User: A tryptophan sits in a loop between helices on my target, a bacterial DUF3368 domain-containing protein. What does that patch want from a nanobody?

Target sequence: MTDKGIVVNTSPWIALSICGQIPLLEKLYTDVCVPLHVKEEIMAGGRKSFGVYELETCEWVRIEKVHDIEKIKLLYELEQGEAEVIILAKEKGIQHVLIDEKIARLQAKVLGLKVIGTLGVLLMAKKKGLLNSIKPAIAKILGNGIWIRDEIVVGILQDAGEE

Starting nanobody: QVQLQESGGGLEQAGDSLRLSCAASGLPFDIYGMGWFRQAPGKEREFVAYINWNGDDTYYTNSVKGRFTISRDNAKNTVYLQMNSLKPEDTAVYYCARVLVGIPRDDEGNYAYWGQGTQVTVSS

Here is the predicted structure of the unmutated complex.
């Protein structure tokens, strides 16, 4: 049960909101955690911004404060939200983190965490029968101001069998 | 590598119709928005029309509304620009491009993979 936890960063939360797929997190994980700073980043976009409504209304999301401030400082190459995702996962014994940013993903892996990205959540959801197709979700993400490198898009569509 | 190839340009008279095509290759087509731009001699390139990934959202510059229609055929990886009631001021090189960032729809900085262009000349 505890090995089904995940700590979620700002950009994947927003991307999942854009494509209407925040509920996949509850279906895939039994413990979904958002660091306090990440909540603050999401809420700073205002009431009309993607991700705000879901963060205010989803009862299954835990908002948690990181206690080890000194470890956050040691991750000085990362944005504070990214650092808090990694450190919170370590503090809570949660093994998965949802991070899209390349350097943060690498540092999470070095620290022994299992890393998944937004497109990986969509792919896993399709493979578990929770989605029929990942193309509409990806198209919505791309059409709403999020850039994804072409080779990443091609690769995930190949893995999904939707090329 | 994404490649876009415009075709269908030519010499027309005012009031005529013309259909431009833009064939895409090298990436999935049916998840990206597309746009048409044009550049008249001595002028900056300007936005003409936008279409989203599945064709259910379109947007036009004011000077072509009601005369031009953008459409797409995702099975053929092609976007079209139907140009009716042509005017001499429509004379330009027409370019297609793929959306990189979907907002705003009329900012050419949000597009990439520009085609080589196709010339449309409208005489009175």
């Amino acid at each position: 049960m505890t090995d089904k936890g995940i700590v979620v960063n700002t950009s994947p939360w927003i991307a999942l909101s854009i494509c209407g797929q925040i509920p996949l997190l509850e279906k895939l994980y039994t413990d979904v955690c958002v660091p306090l700073h990440v909540k603050e980043e999401i809420m700073a976009g205002g009431r009309k911004s993607f991700g705000v409504y879901e963060l205010e209304t989803c009862e299954w999301v835990r908002i948690e404060k990181v206690h080890d401030i000194e470890k956050i400082k040691l991750l000085y190459e990362l944005e504070q939200g990214e650092a808090e995702v990694i450190i919170l996962a370590k503090e809570k014994g949660i093994q998965h983190v949802l991070i899209d940013e390349k350097i943060a993903r690498l540092q999470a892996k070095v620290l022994g965490l299992k890393v998944i990205g937004t497109l990986g959540v969509l792919l896993m959801a399709k493979k578990k029968g929770l989605l029929n197709s990942i193309k509409p979700a990806i198209a919505k993400i791309l059409g709403n101001g999020i850039w994804i490198r072409d080779e990443i898009v091609v690769g995930i569509l190949q893995d999904a069998g939707e090329e | 590598q994404v490649q876009l190839q415009e075709s269908g340009g030519g010499l027309e008279q005012a009031g005529d119709s013309l259909r431009l095509s833009c064939a895409a290759s090298g990436l999935p087509f049916d998840i990206y928005g597309m746009g048409w731009f044009r550049q008249a001699p001595g002028k900056e390139r300007e936005f003409v029309a936008y279409i989203n990934w599945n064709g259910d959202d379109t947007y036009y510059t004011n000077s072509v509304k009601g005369r031009f229609t953008i459409s797409r055929d995702n099975a053929k990886n092609t976007v079209y620009l139907q140009m009716n009631s042509l005017k001499p001021e429509d004379t330009a090189v027409y370019y297609c491009a793929r959306v990189l960032v979907g907002i705003p729809r009329d900012d050419e900085g949000n597009y990439a993979y520009w085609g080589q262009g196709t010339q449309v000349t409208v005489s009175s």

Reply: That tryptophan is the target's W147. Every structure and binding outcome here comes from a computational model's assessment of the interface, not from measurement. Numbering is sequential along each chain, with no antibody scheme; residues cited from 135 upward are the target's, and the rest are the binder's. Each round tests a mutation against the incumbent, the best design so far.

User: Should I prioritize I31F when choosing which binders to make?

Reply: No, predicted binding falls sharply. In CDR1, I31 rests against the target's helical K135, A139 and L142. With phenylalanine, the binder cannot be placed reliably, perhaps because the ring is too bulky.

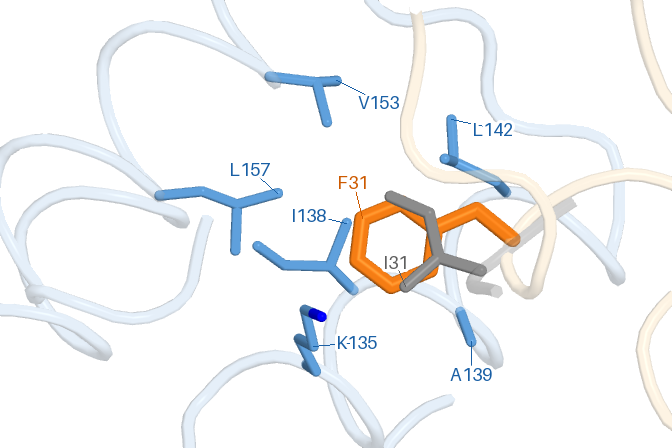
I31F beside target K135, A139 and L142, with the old side chain gray, the new one orange and target residues blue. Each close-up shows one of several predicted models, with close polar atoms joined by dashes; the text counts only contacts that most of the models share.

User: With V99A, is binding tightened or loosened?

Reply: Greatly tightened, by the prediction, and this becomes the incumbent. Neither side chain at this CDR3 position keeps contact with the target. Elsewhere, V101 gains contact with target I146, while P28 leaves V154. The smaller residue may let the loop settle differently, but the contacts do not explain so large a gain.

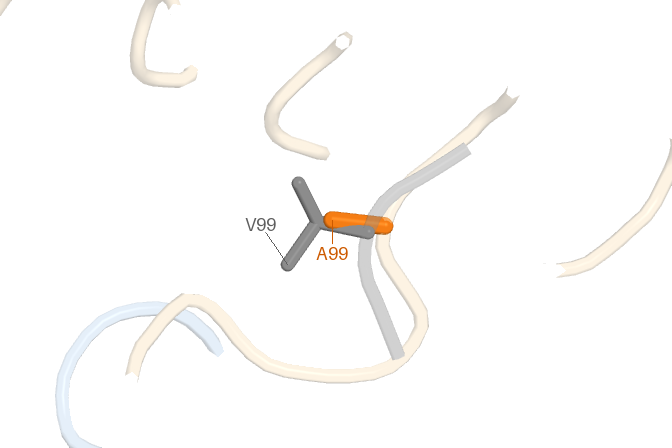
V99A, with no target residue near enough to draw.

User: How would you categorise G102S?

Reply: Strongly affinity-reducing, as modelled. G102 in CDR3 makes a backbone-to-backbone hydrogen bond with target L142; serine loses it and lies against G143 instead. The bond may need a backbone shape that glycine adopts most easily.

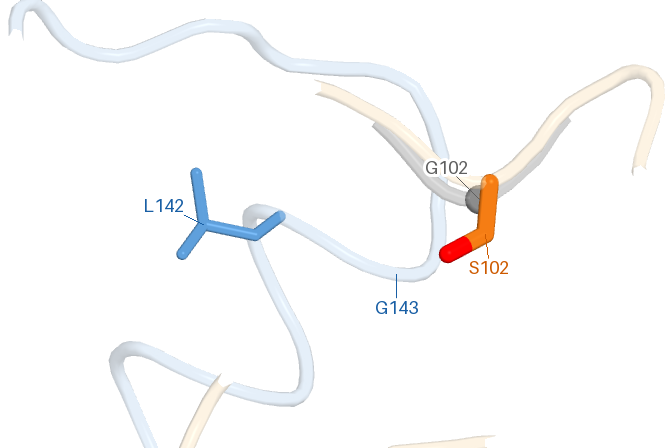
G102S beside target L142 and G143.

User: Should I prioritize V101G?

Reply: No, expected binding falls. V101 in CDR3 covers the target loop at G145, I146 and W147. Glycine trades that for a backbone hydrogen bond to G145. Binder R105 gains a bond to the G143 backbone, but G102 loses its bond to L142 and I103 leaves N144, suggesting that the side chain helps position its neighbours.

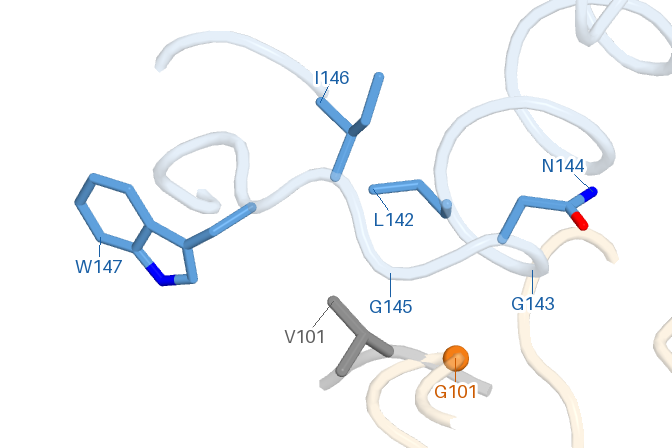
V101G beside the target stretch from L142 to W147.

User: Does Y32F tighten or loosen binding?

Reply: The prediction has it loosened. In the incumbent, Y32 of CDR1 leans on target L142 and hydrogen-bonds to D150. Phenylalanine keeps the L142 contact but lacks the hydroxyl for that bond, which probably accounts for the loss.

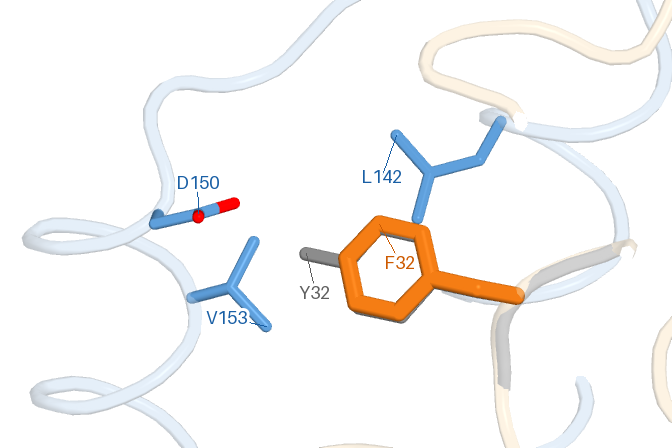
Y32F with target L142, D150 and V153.

User: Which category fits Y32M?

Reply: Strongly affinity-reducing, in the model. Where tyrosine meets L142 and D150, methionine leaves no dependable picture of the complex. Since phenylalanine costs less, the rigid aromatic ring seems to matter as well as the hydroxyl.

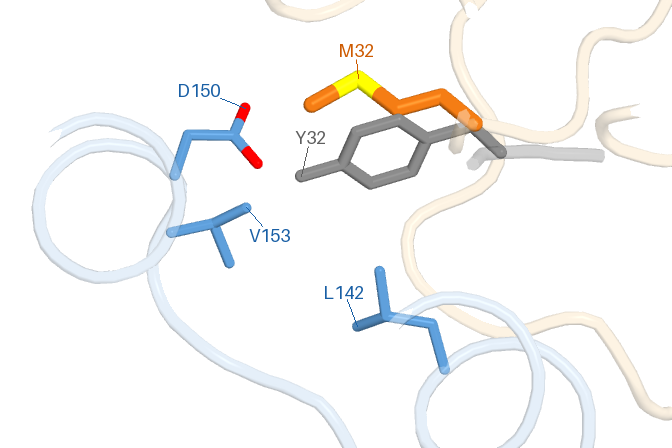
Y32M with target L142, D150 and V153.

User: Is V101W one to prioritize?

Reply: No, computed binding drops steeply. Tryptophan still touches G145 and W147 and adds a backbone hydrogen bond to G145, but gives up I146. Its large ring probably fits this loop less well than compact valine.

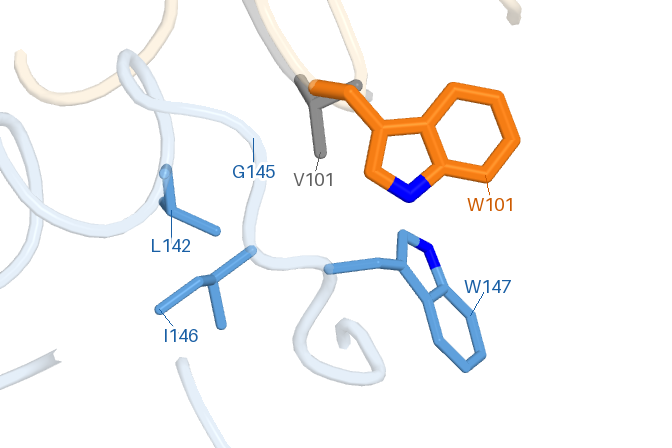
V101W against target G145, I146 and W147.

User: With V101T, is binding tighter or looser?

Reply: Tighter, as predicted, so it joins V99A in the incumbent. Threonine keeps valine's contacts with G145, I146 and W147, and P28 regains V154. It has valine's branched shape plus a hydroxyl, which may suit a partly exposed position, though no new hydrogen bond to the target explains the gain.

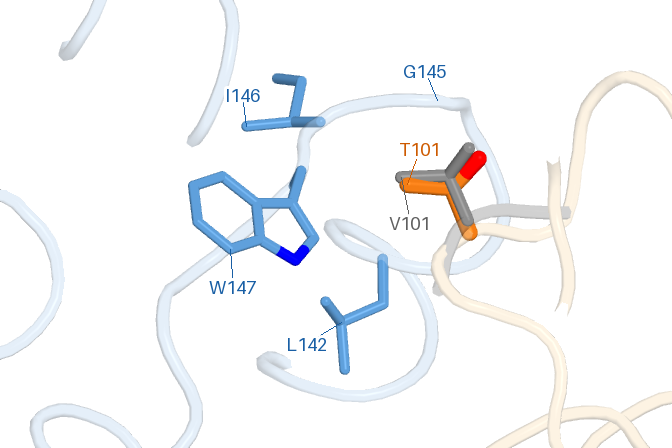
V101T against target G145, I146 and W147.

User: How would you classify D30G?

Reply: Affinity-reducing, by prediction. D30 in CDR1 lies against target K135 and forms a salt bridge with it. Glycine holds no lasting contact, so losing the charge pair is the likely cost.

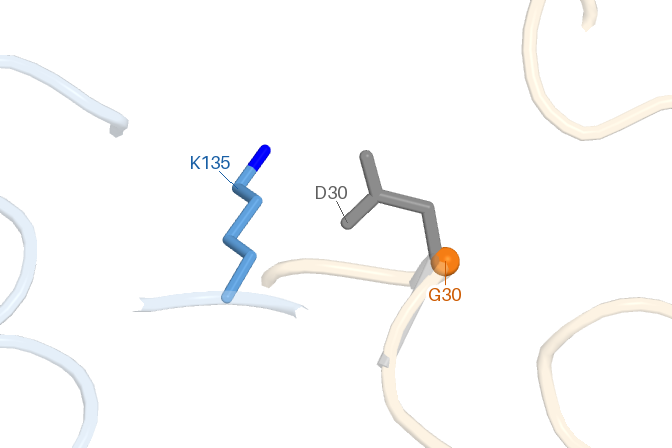
D30G beside target K135.

User: Should I prioritize G102A?

Reply: No, modelled binding falls a long way. The backbone bond to L142 disappears, and alanine finds no stable contact in return. Taken with serine, this suggests that even a small side chain disturbs the loop here.

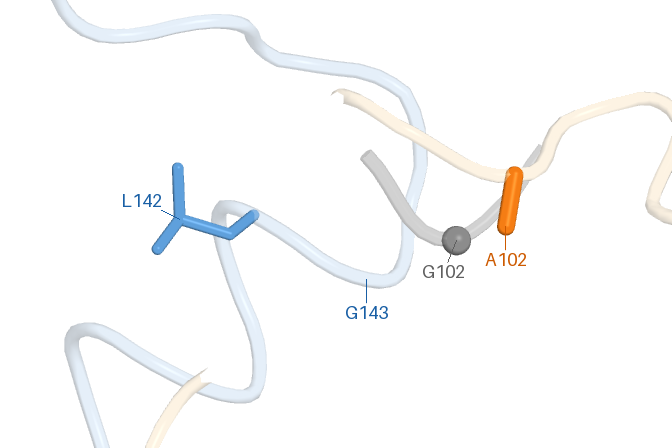
G102A beside target L142 and G143.

User: Is binding tightened or loosened by P28L?

Reply: Loosened, going by the model. P28 in CDR1 sits on the target's helical V154 and L157, while leucine meets V153 and V154. Y32 picks up a hydrogen bond to D150, but D30 no longer nestles against K135. The longer side chain may shift CDR1.

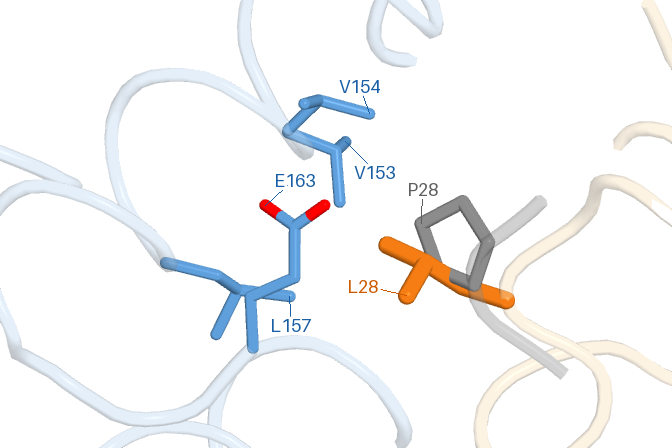
P28L near target V153, V154 and L157.

User: Categorise R98Y for me.

Reply: Predicted to be strongly affinity-reducing. R98 in CDR3 forms a salt bridge with target D150, whereas neutral tyrosine makes no persistent contact. G102 also loses its bond to L142, so the charge pair may anchor the wider loop.

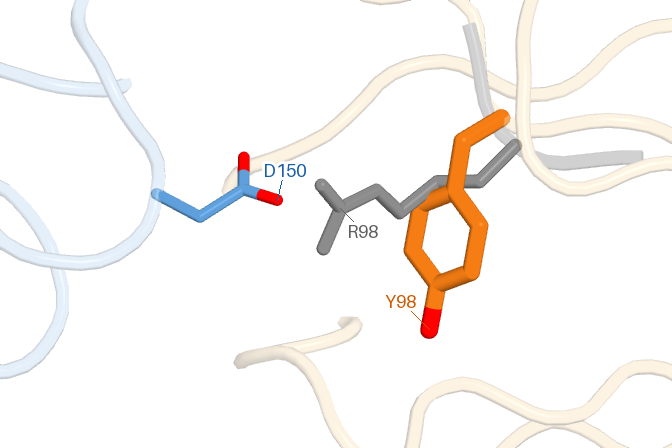
R98Y beside target D150.

User: Does I31L deserve priority?

Reply: No, expected binding declines. Leucine retains K135 and A139 but loses L142. The two side chains are equal in size and both hydrophobic, which points to the position of the branch as what matters.

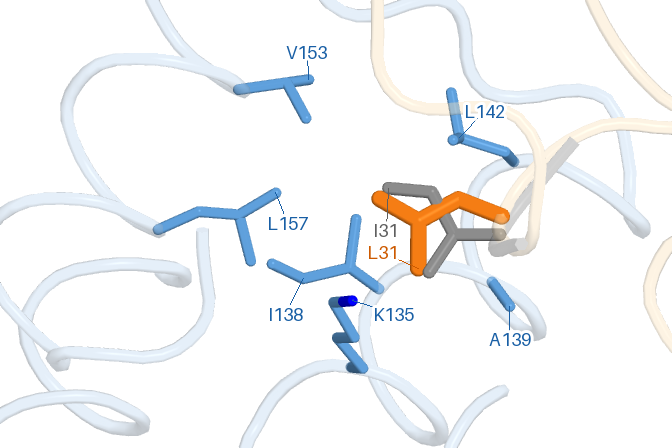
I31L among target K135, I138, A139 and L142.

User: Does I31Y tighten or loosen binding?

Reply: It loosens it greatly, as computed. Tyrosine keeps K135 and A139 and reaches V153 and L157, but loses L142. Although Y32 gains a bond to D150, P28 comes off V154 and L157. As with phenylalanine, a ring seems too large, here apparently displacing a neighbour.

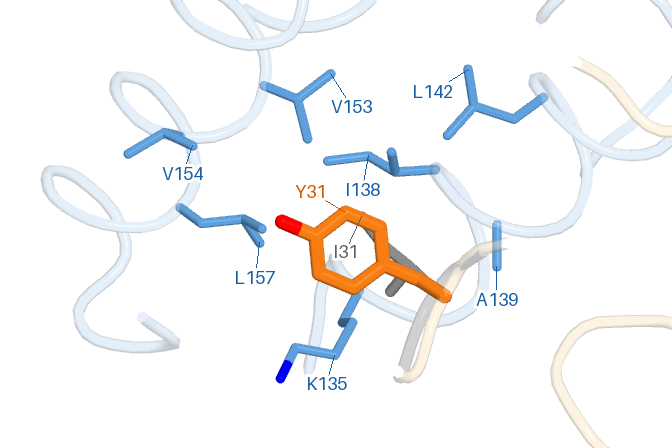
I31Y among target K135, A139, L142, V153 and L157.

User: Which category does P28V fall into?

Reply: Affinity-enhancing, by prediction, and it enters the incumbent alongside V99A and V101T. Valine keeps L157 and lets go of V154, while I31 gains target I138 and binder Y113 settles against D150. Unlike leucine, this short branched residue may let the surrounding interface fit more closely.

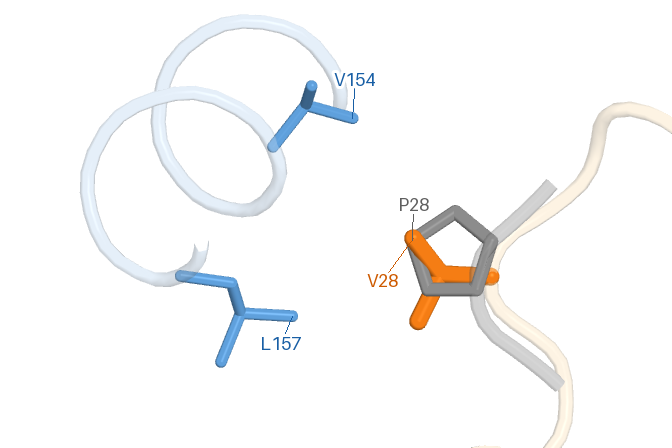
P28V near target V154 and L157.

User: Should I prioritize T101E?

Reply: No, predicted binding falls heavily. The incumbent's T101 rests on G145 and W147; with glutamate, the model finds no trustworthy binding arrangement. A long, charged side chain probably suits this largely nonpolar spot poorly.

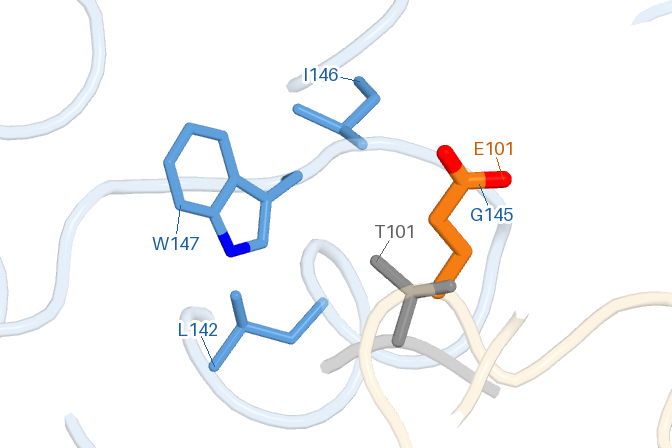
T101E with target G145, I146 and W147.

User: With T101G, is binding tightened or loosened?

Reply: Much loosened, in the prediction. Threonine's contacts give way to a backbone hydrogen bond with G145, and R105 bonds to the G143 backbone. However, I31 leaves I138, L100 leaves W147, and G102 loses its bond to L142. Again, the new bonds seem not to compensate for a missing side chain.

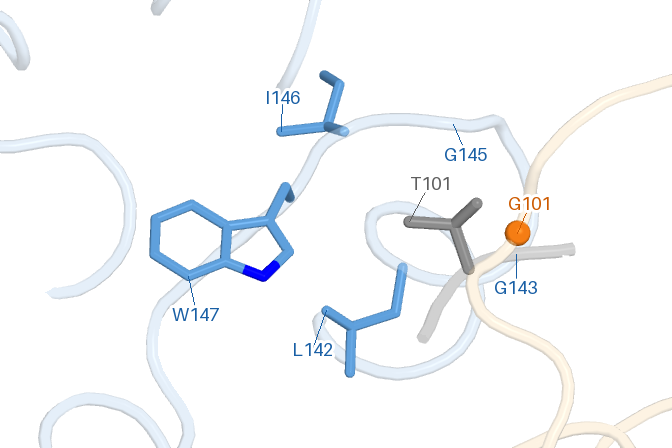
T101G with target L142, G143, G145 and W147.

User: Which design comes out best overall?

Reply: The one carrying P28V/V99A/V101T. It is predicted to bind far better than the start, with a confidently modelled interface.

Final nanobody: QVQLQESGGGLEQAGDSLRLSCAASGLVFDIYGMGWFRQAPGKEREFVAYINWNGDDTYYTNSVKGRFTISRDNAKNTVYLQMNSLKPEDTAVYYCARALTGIPRDDEGNYAYWGQGTQVTVSS

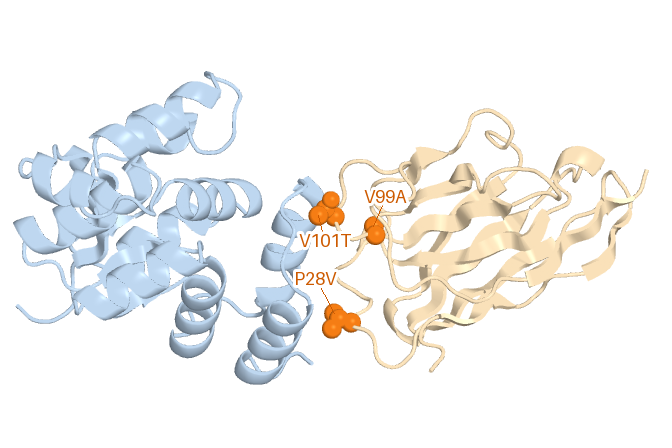
The whole final complex, with the target pale blue, the binder pale orange and the side chains of P28V/V99A/V101T as orange spheres.

User: So what does this target want from a binder?

Reply: The predictions favor compact side chains flanked by charge pairs. In CDR1, that means valine at 28 against target L157, aspartate at 30 paired with K135, isoleucine at 31 reaching L142, and tyrosine at 32 with both ring and hydroxyl. In CDR3, they favor arginine at 98 for D150, a small alanine at 99, threonine at 101 against G145 and W147, and glycine at 102 for the backbone bond to L142. Binder W53, L100, I103 and Y113 also touch the target, but alternatives there are untested.

By the same predictions, avoid large rings at 31 or 101, leucine at 28 or 31, phenylalanine or methionine at 32, glycine or glutamate at 101, even a small side chain at 102, and breaking either salt bridge.